A nanobody against bacterial TsaE, replacement by replacement

The target was TsaE, a bacterial protein that helps make the tRNA modification threonylcarbamoyladenosine. The site consisted of a strand with backbone available for hydrogen bonding, together with neighbouring loops, and it mixed acidic side chains with aromatic and aliphatic ones. The binder was a nanobody of 119 residues. All structures here were computed, and every statement about binding is a prediction from a modelled interface rather than a measurement.

Target sequence: MSLPDERATEALGATLATRLKLNDVVGLKGDLGAGKTTLARAIIRAAAEDPALIVPSPTFTLVEVYETWRGAFWHFDLYRLEAPEQVYELGWEEALADGIVLVEWPERLGPLLPKHLSVILELAGDGRRAILDV

Starting nanobody: EVQLVESGGGLVQPGGSLTLSCAASGFTFSDFIMAWYRQAPGKKRELVAGITTSGVLKYMDSVKGRFTISRDNAKNSVYLQMNSLRAEDTAVYYCAAFGVGRGRPLKYWGQGTLVTVSS

Predicted complex (target, then binder):
């Protein structure tokens, strides 16, 4: 689908927030600057019903967790993950069992990556394109 | 040392009014979504009203027009004004705070304050 501007990314985030359920995993894929963090923030803000909610990037913390009206959203950014097994120290098992998972750079998990909704973000002219695949 | 301390509960006649207060400490209040939940005997705890960090309001349908949630970030407090009270509003009312936490969700609860609506 076409994402011509940031408002389109926010609209996709709101749509995903209404569809996501406990134990769902969303793999956010694409190069640096493709909009993965923007989409993750949009999903969380929509689930919290708070467009001004402060959603810190987990680039250095690797994980941030947000309690919302829809449950706990676990936002992972695994760009700096050194080995897949380190994800367990970040609460990966609790996230899968008791939350909704949004994971940037999910390929860093290798064989530990479970069944998930794949969202691939790409540059497309002046905007972005999102490809959703189960 | 997070604390949420509710006050203002009590016995009231149908049609009456109460104001609940919740004083918060131990966290950055303005960064948290604040809410009131209630639990009647034999029922699940349910959201009554919420107020986001930006001031967006959320109410359960049965209290719209009768209850008003508000927050005062300078006093680290959230309030629930309850008007036109009905017997079905009888419950223990809990203050709750939702926030961001490393490695787990931050959700804090008060001890509850009882509201009884009875003729």

Numbering is sequential along each chain and follows no antibody scheme. At the start, the binder's I33 and A35 in CDR1 and L47 in the framework lay against target W69. In CDR2, T52, T53 and S54 met target D50, while K58 reached target E49 and W69. CDR3 ran along the target strand from V65 to E67.

The first design, R104->I in CDR3, was predicted to hurt binding greatly. The arginine had only grazed target V65, W74 and E94, yet with isoleucine the nanobody could not be placed reliably. Losing a positive charge near an acidic surface may have mattered, but such light contacts did not explain so large an effect. The starting design remained the running best.

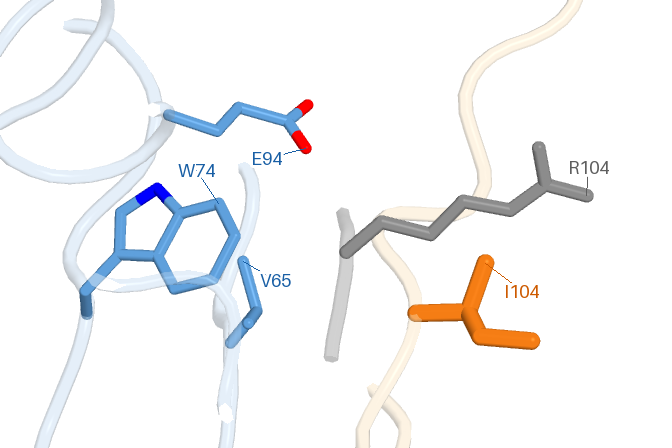
R104->I is shown near target V65, W74 and E94, with the old side chain in gray, the new one in orange and target residues in blue. Throughout, dashed lines are the polar contacts of just the one model drawn; the text goes by what most predictions agree on, which may be fewer bonds.

The binder was next changed by P105->W in CDR3, and a large predicted impairment followed. Proline had rested against target V65, E67 and A72, whereas the tryptophan design had no dependable docked position. A bulky indole probably fitted poorly where a compact ring had sat, and the loop also lost proline's restraint on its backbone.

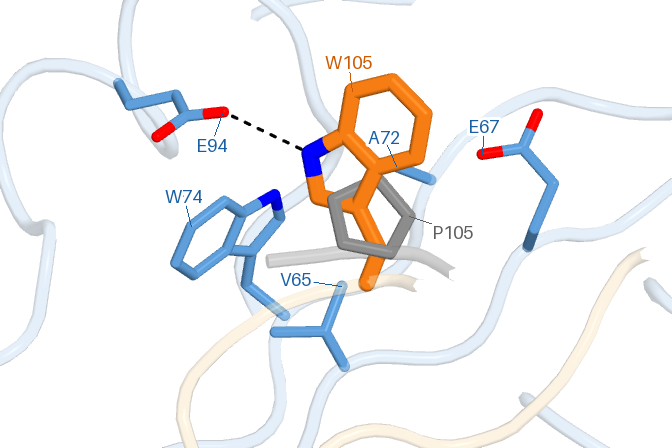
P105->W is shown with target V65, E67, A72, W74 and E94.

Introduced together, T53->P in CDR2 and V100->Q and K107->R in CDR3 gave a lower predicted affinity than the running best. T53 had hydrogen-bonded to target D50, V100 had leaned on target Y66, and K107 had formed a salt bridge with target E67. The new complex was too uncertain for its contacts to be read. Proline lacks threonine's hydroxyl and can bend a loop, but the loss could not be assigned to any one replacement.

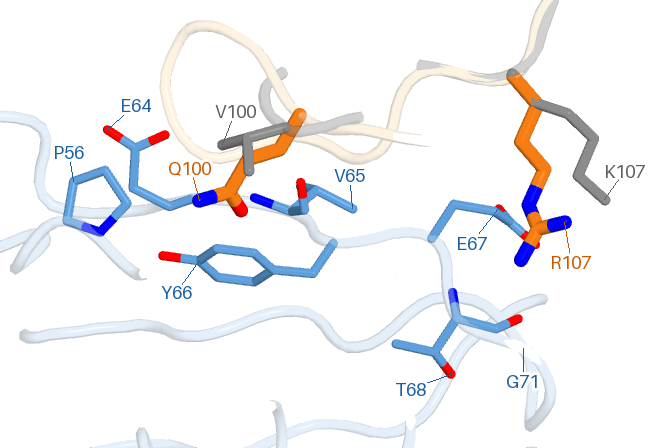
K107->R and V100->Q are overlaid on the earlier design's pose, near target E64, Y66 and E67.

A design combining V100->Q, R102->T and K107->R, all in CDR3, was predicted to help binding. Q100 kept the contact with target Y66 and added a hydrogen bond to target E64. Where R102 had merely brushed target V63 and E64, T102 settled against target T61 and also hydrogen-bonded to E64. R107 preserved the packing and salt bridge with target E67. Neutral hydrogen-bond donors plausibly suited the E64 carboxylate, although no replacement was tested alone. Two of them had also appeared in the preceding design, a reminder that a group's outcome cannot be pinned on each member. All three were carried forward in the new running best.

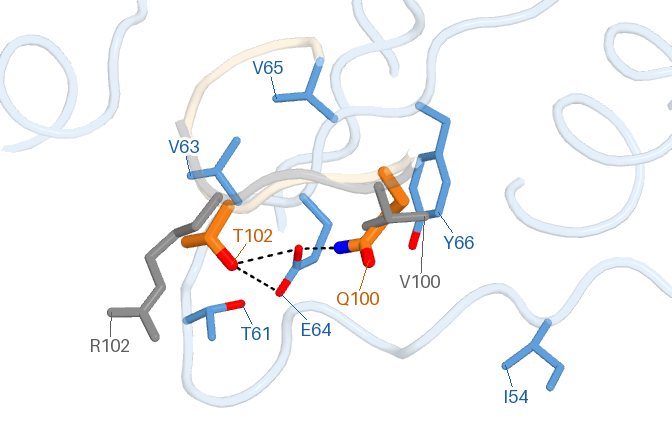
V100->Q and R102->T are shown with target T61, V63, E64 and Y66.

That binder was then changed by F98->L in CDR3, and the result was a large enhancement of predicted binding. Phenylalanine had touched target E67 and W69, and leucine touched both plus T68. Further along the loop, binder T102 gained a backbone hydrogen bond to target E64, and binder P105 exchanged contact with target A72 for E67. The smaller, still hydrophobic side chain may have let CDR3 seat more closely along the strand. This design, with four replacements, became the running best.

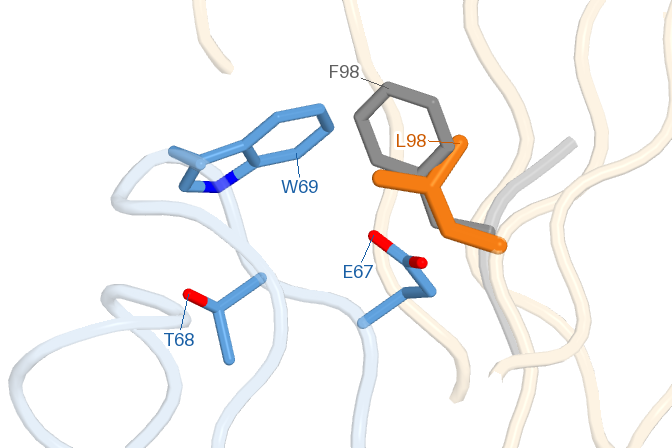
F98->L is shown with target E67, T68 and W69.

Added to it, T52->H and K58->L in CDR2 with R104->I in CDR3 left the computed affinity severely compromised. T52 had packed against target D50 and hydrogen-bonded to it, K58 had paired with target E49 while lying on W69, and R104 had skimmed target V65 and W74. No trustworthy arrangement emerged. Removing two positive charges probably suited this acidic site poorly, and R104->I had already fared badly alone, but the three effects were not separable.

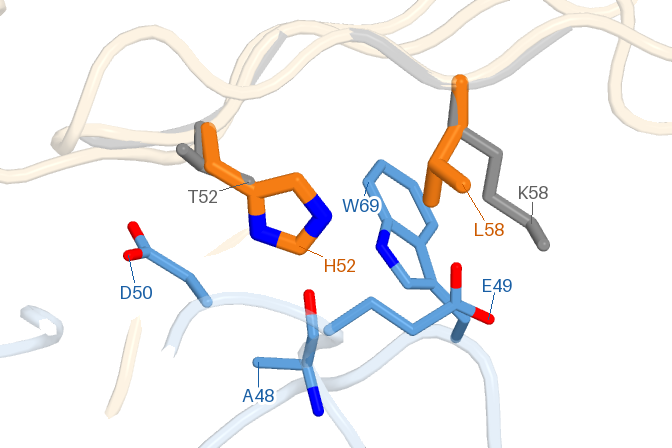
K58->L and T52->H are overlaid on the earlier design's pose, beside target A48, E49, D50 and W69.

The replacement P105->Y in CDR3 appeared to hurt modelled binding badly. In the running best, proline sat against target V65, E67 and W74, while tyrosine reached E67 and A72. Target E64 also lost its hydrogen bonds from binder Q100 and the T102 backbone. Taken with the tryptophan result, this suggested that a large aromatic residue here disturbed the fit of the surrounding loop.

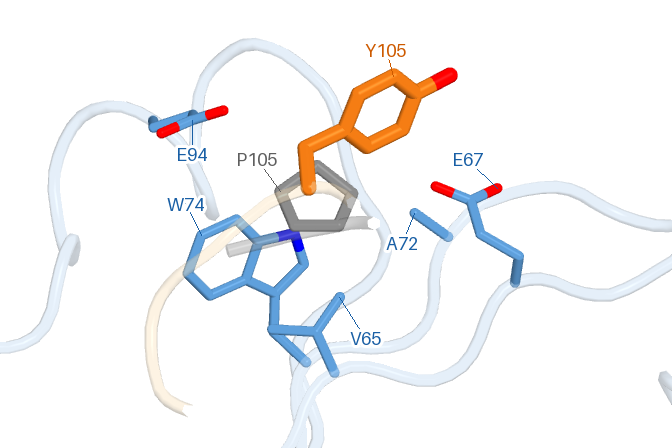
P105->Y is shown with target V65, E67, A72, W74 and E94.

When the binder was changed by T52->Y in CDR2, predicted binding fell steeply. Threonine had offered target D50 both a hydroxyl and close packing, and the tyrosine design found no convincing placement. Tyrosine also has a hydroxyl, but carries it much farther from the backbone, probably too far to serve the same purpose.

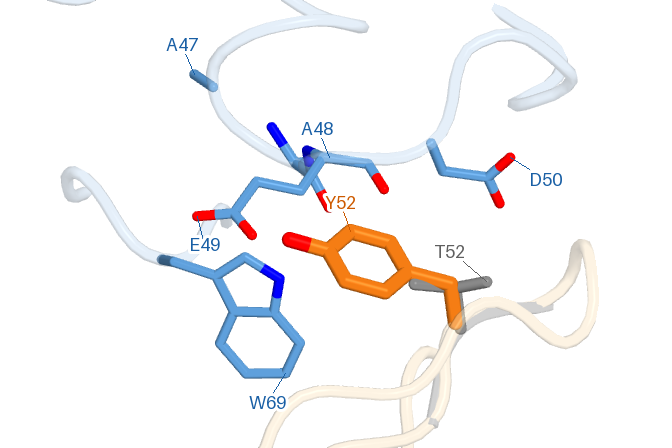
T52->Y is overlaid on the earlier design's pose, near target E49, D50 and W69.

Introduced as a group, S54->Y in CDR2 with Q100->N and T102->D in CDR3 gave a far lower predicted affinity. S54 had hydrogen-bonded to target D50, and Q100 and T102 to target E64. The altered nanobody could not be positioned with confidence. Asparagine has a shorter reach than glutamine, aspartate would put a negative charge beside E64, and tyrosine adds bulk, so any of the three could have contributed.

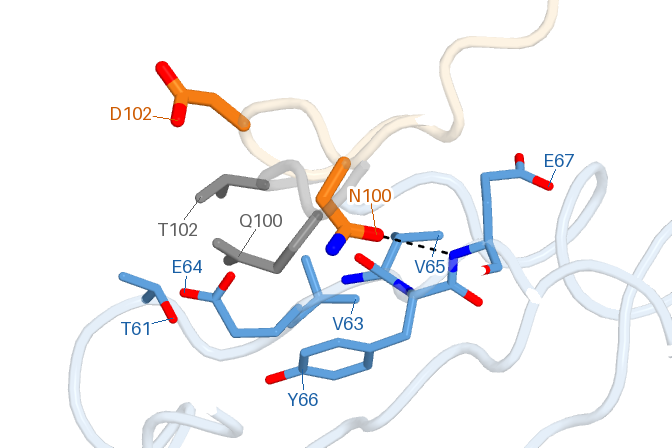
Q100->N and T102->D are shown with target T61, E64 and Y66.

The CDR3 replacement G101->M was predicted to weaken binding greatly. Glycine had made a backbone-to-backbone hydrogen bond with target V65, and the methionine design yielded no reliable complex. Glycine can adopt backbone angles that other residues find costly and lets two chains approach closely. Either property may have been needed here.

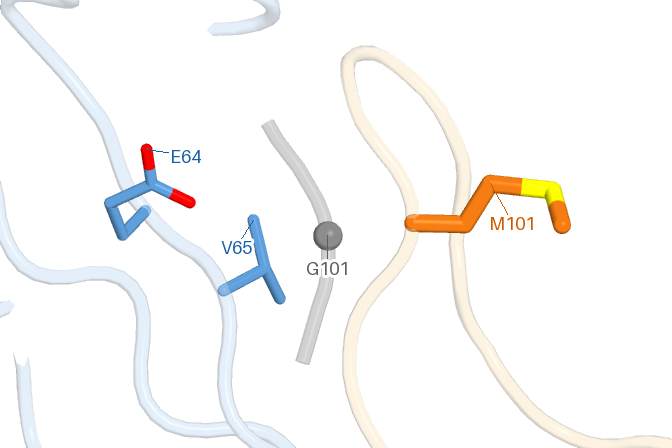
G101->M is overlaid on the earlier design's pose, beside target E64 and V65.

The running best was changed by T52->S in CDR2, and what followed was a large computed loss of binding. Serine still touched target D50 but no longer hydrogen-bonded to it, and binder T102 lost its backbone bond to target E64. The two amino acids differ by just a methyl group. Threonine's branch may have held the hydroxyl toward D50, in a position that neither the freer serine nor the longer tyrosine reproduced.

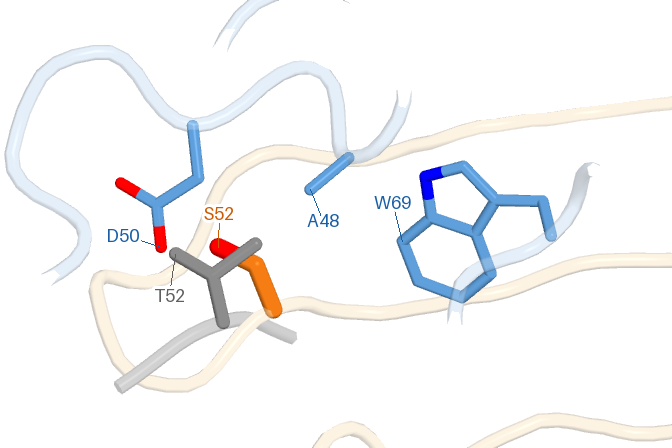
T52->S is shown with target A48, D50 and W69.

Placed in CDR2, S54->R gave a much poorer predicted affinity. Serine's hydrogen bond to target D50 became a salt bridge, and arginine also lay against target A52 and bonded to its backbone. CDR3 even gained contacts with target V65, E67 and E94. However, binder T52 lost its hold on D50, and binder A35 came away from target W69. The long side chain may have shifted the nanobody, with the new interactions failing to repay those displaced.

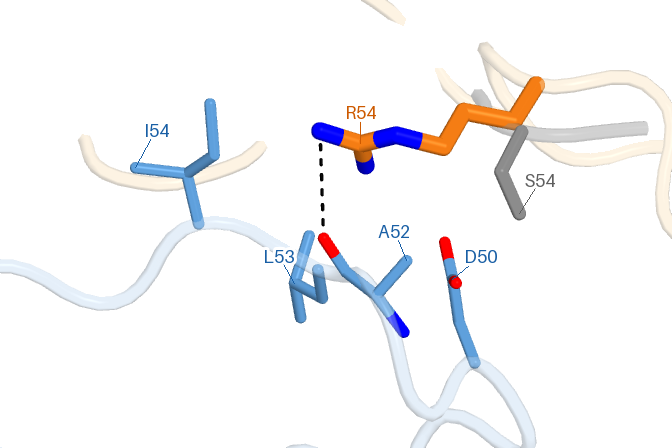
S54->R is shown with target D50, A52, L53 and I54.

A design with K58->R in CDR2 seemed, by prediction, to hurt binding severely. Arginine kept the salt bridge with target E49 and the contact with W69, but lacked lysine's packing against E49. The hydrogen bond from binder T52 to target D50 also disappeared. The broader guanidinium group perhaps nudged CDR2 out of place, although these modest changes only partly explained the size of the drop.

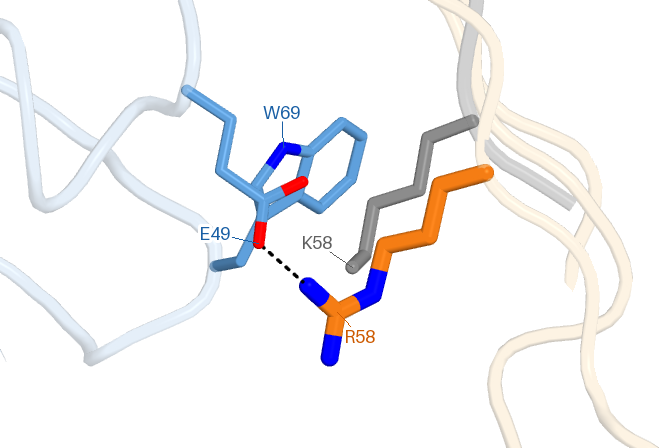
K58->R is shown with target E49 and W69.

The binder was changed by R107->Y in CDR3, with a strong impairment of expected binding. Tyrosine still lay against target E67 but, being uncharged, could not replace arginine's salt bridge. Binder T102 also lost its backbone hydrogen bond to target E64. Covering the glutamate was apparently no substitute for pairing with its charge.

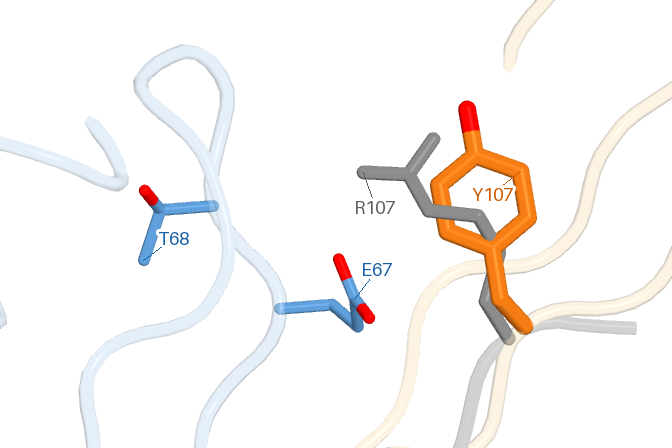
R107->Y is shown with target E67 and T68.

Introduced into CDR3, G101->I gave a sharply reduced modelled affinity. Glycine's backbone bond to target V65 vanished, and isoleucine made no consistent contact with the target. Binder T52 lost its hydrogen bond to target D50, and binder P105 parted from target E67. As with methionine, the likely reading was that a sizeable side chain prevented the loop from pairing with the strand.

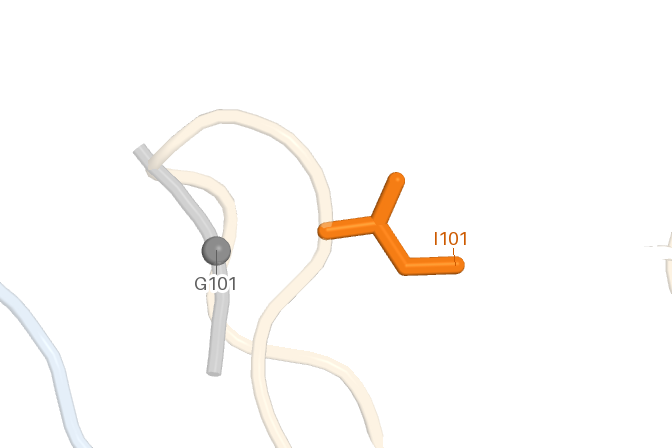
G101->I is shown with the old binder overlaid on the new pose and no target residue near enough to draw.

The replacement R107->S in CDR3 was predicted to hurt binding. Serine touched target E67 without the salt bridge. Binder A35 and L98 lost contact with target W69, while binder T52 gained it and gave up its hydrogen bond to target D50. The decline was plain, though smaller than with tyrosine. Since a small and a large neutral residue both fell short, positive charge was probably what this position supplied.

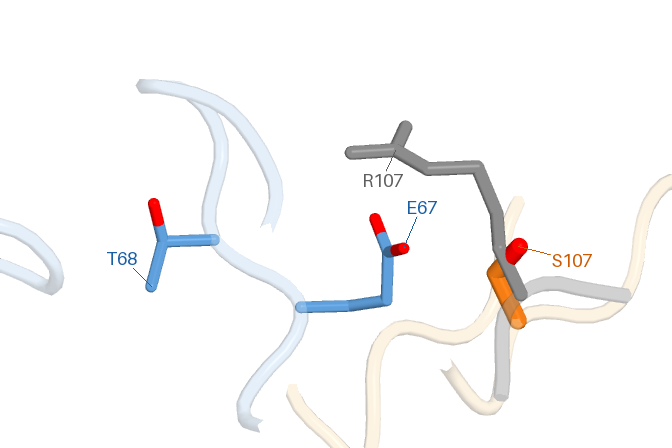
R107->S is shown with target E67 and T68.

The binder was changed by A35->M in CDR1, and a large predicted impairment resulted. Alanine's methyl group had sat directly against target W69, and with methionine no credible binding position was found. The longer side chain probably took up space that the target's tryptophan needed.

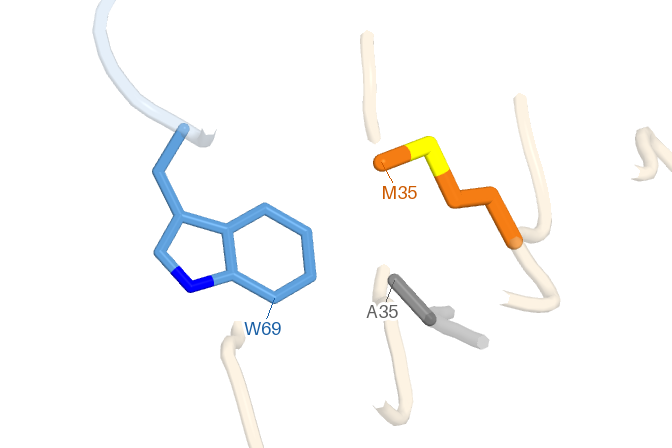
A35->M is shown with target W69.

The best design overall carried V100->Q, R102->T, K107->R and F98->L, all in CDR3. Its predicted binding was far better than that of the starting nanobody, and its interface was modelled with moderate confidence.

Final nanobody: EVQLVESGGGLVQPGGSLTLSCAASGFTFSDFIMAWYRQAPGKKRELVAGITTSGVLKYMDSVKGRFTISRDNAKNSVYLQMNSLRAEDTAVYYCAALGQGTGRPLRYWGQGTLVTVSS

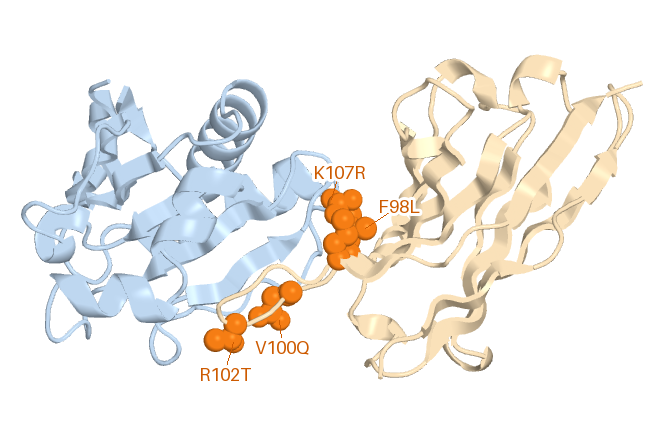
The whole final complex is shown with the target in pale blue, the binder in pale orange and the side chains that differ from the start as orange spheres.

For this target, the predictions favored a CDR3 lying closely along the strand, with binder G99 and G101 bonding backbone to backbone with target E67 and V65. Around that pairing, they favored leucine over phenylalanine at binder position 98, a compact proline at 105, and a positive charge at 107 facing target E67. The neutral donors Q100 and T102 served target E64, although their benefit was seen only within a group of replacements.

Elsewhere, the predictions favored surrounding target W69 with binder I33, L47, L98 and a small A35. They preferred the short hydroxyl side chains of binder T52 and S54 at target D50, and lysine at binder position 58 for target E49. They argued against added bulk at binder positions 35, 52, 54, 101 and 105, against isoleucine in place of R104, and against a neutral residue at 107. Even the conservative T52->S and K58->R were costly in the models, which suggested that exact side-chain shape mattered here along with chemical class.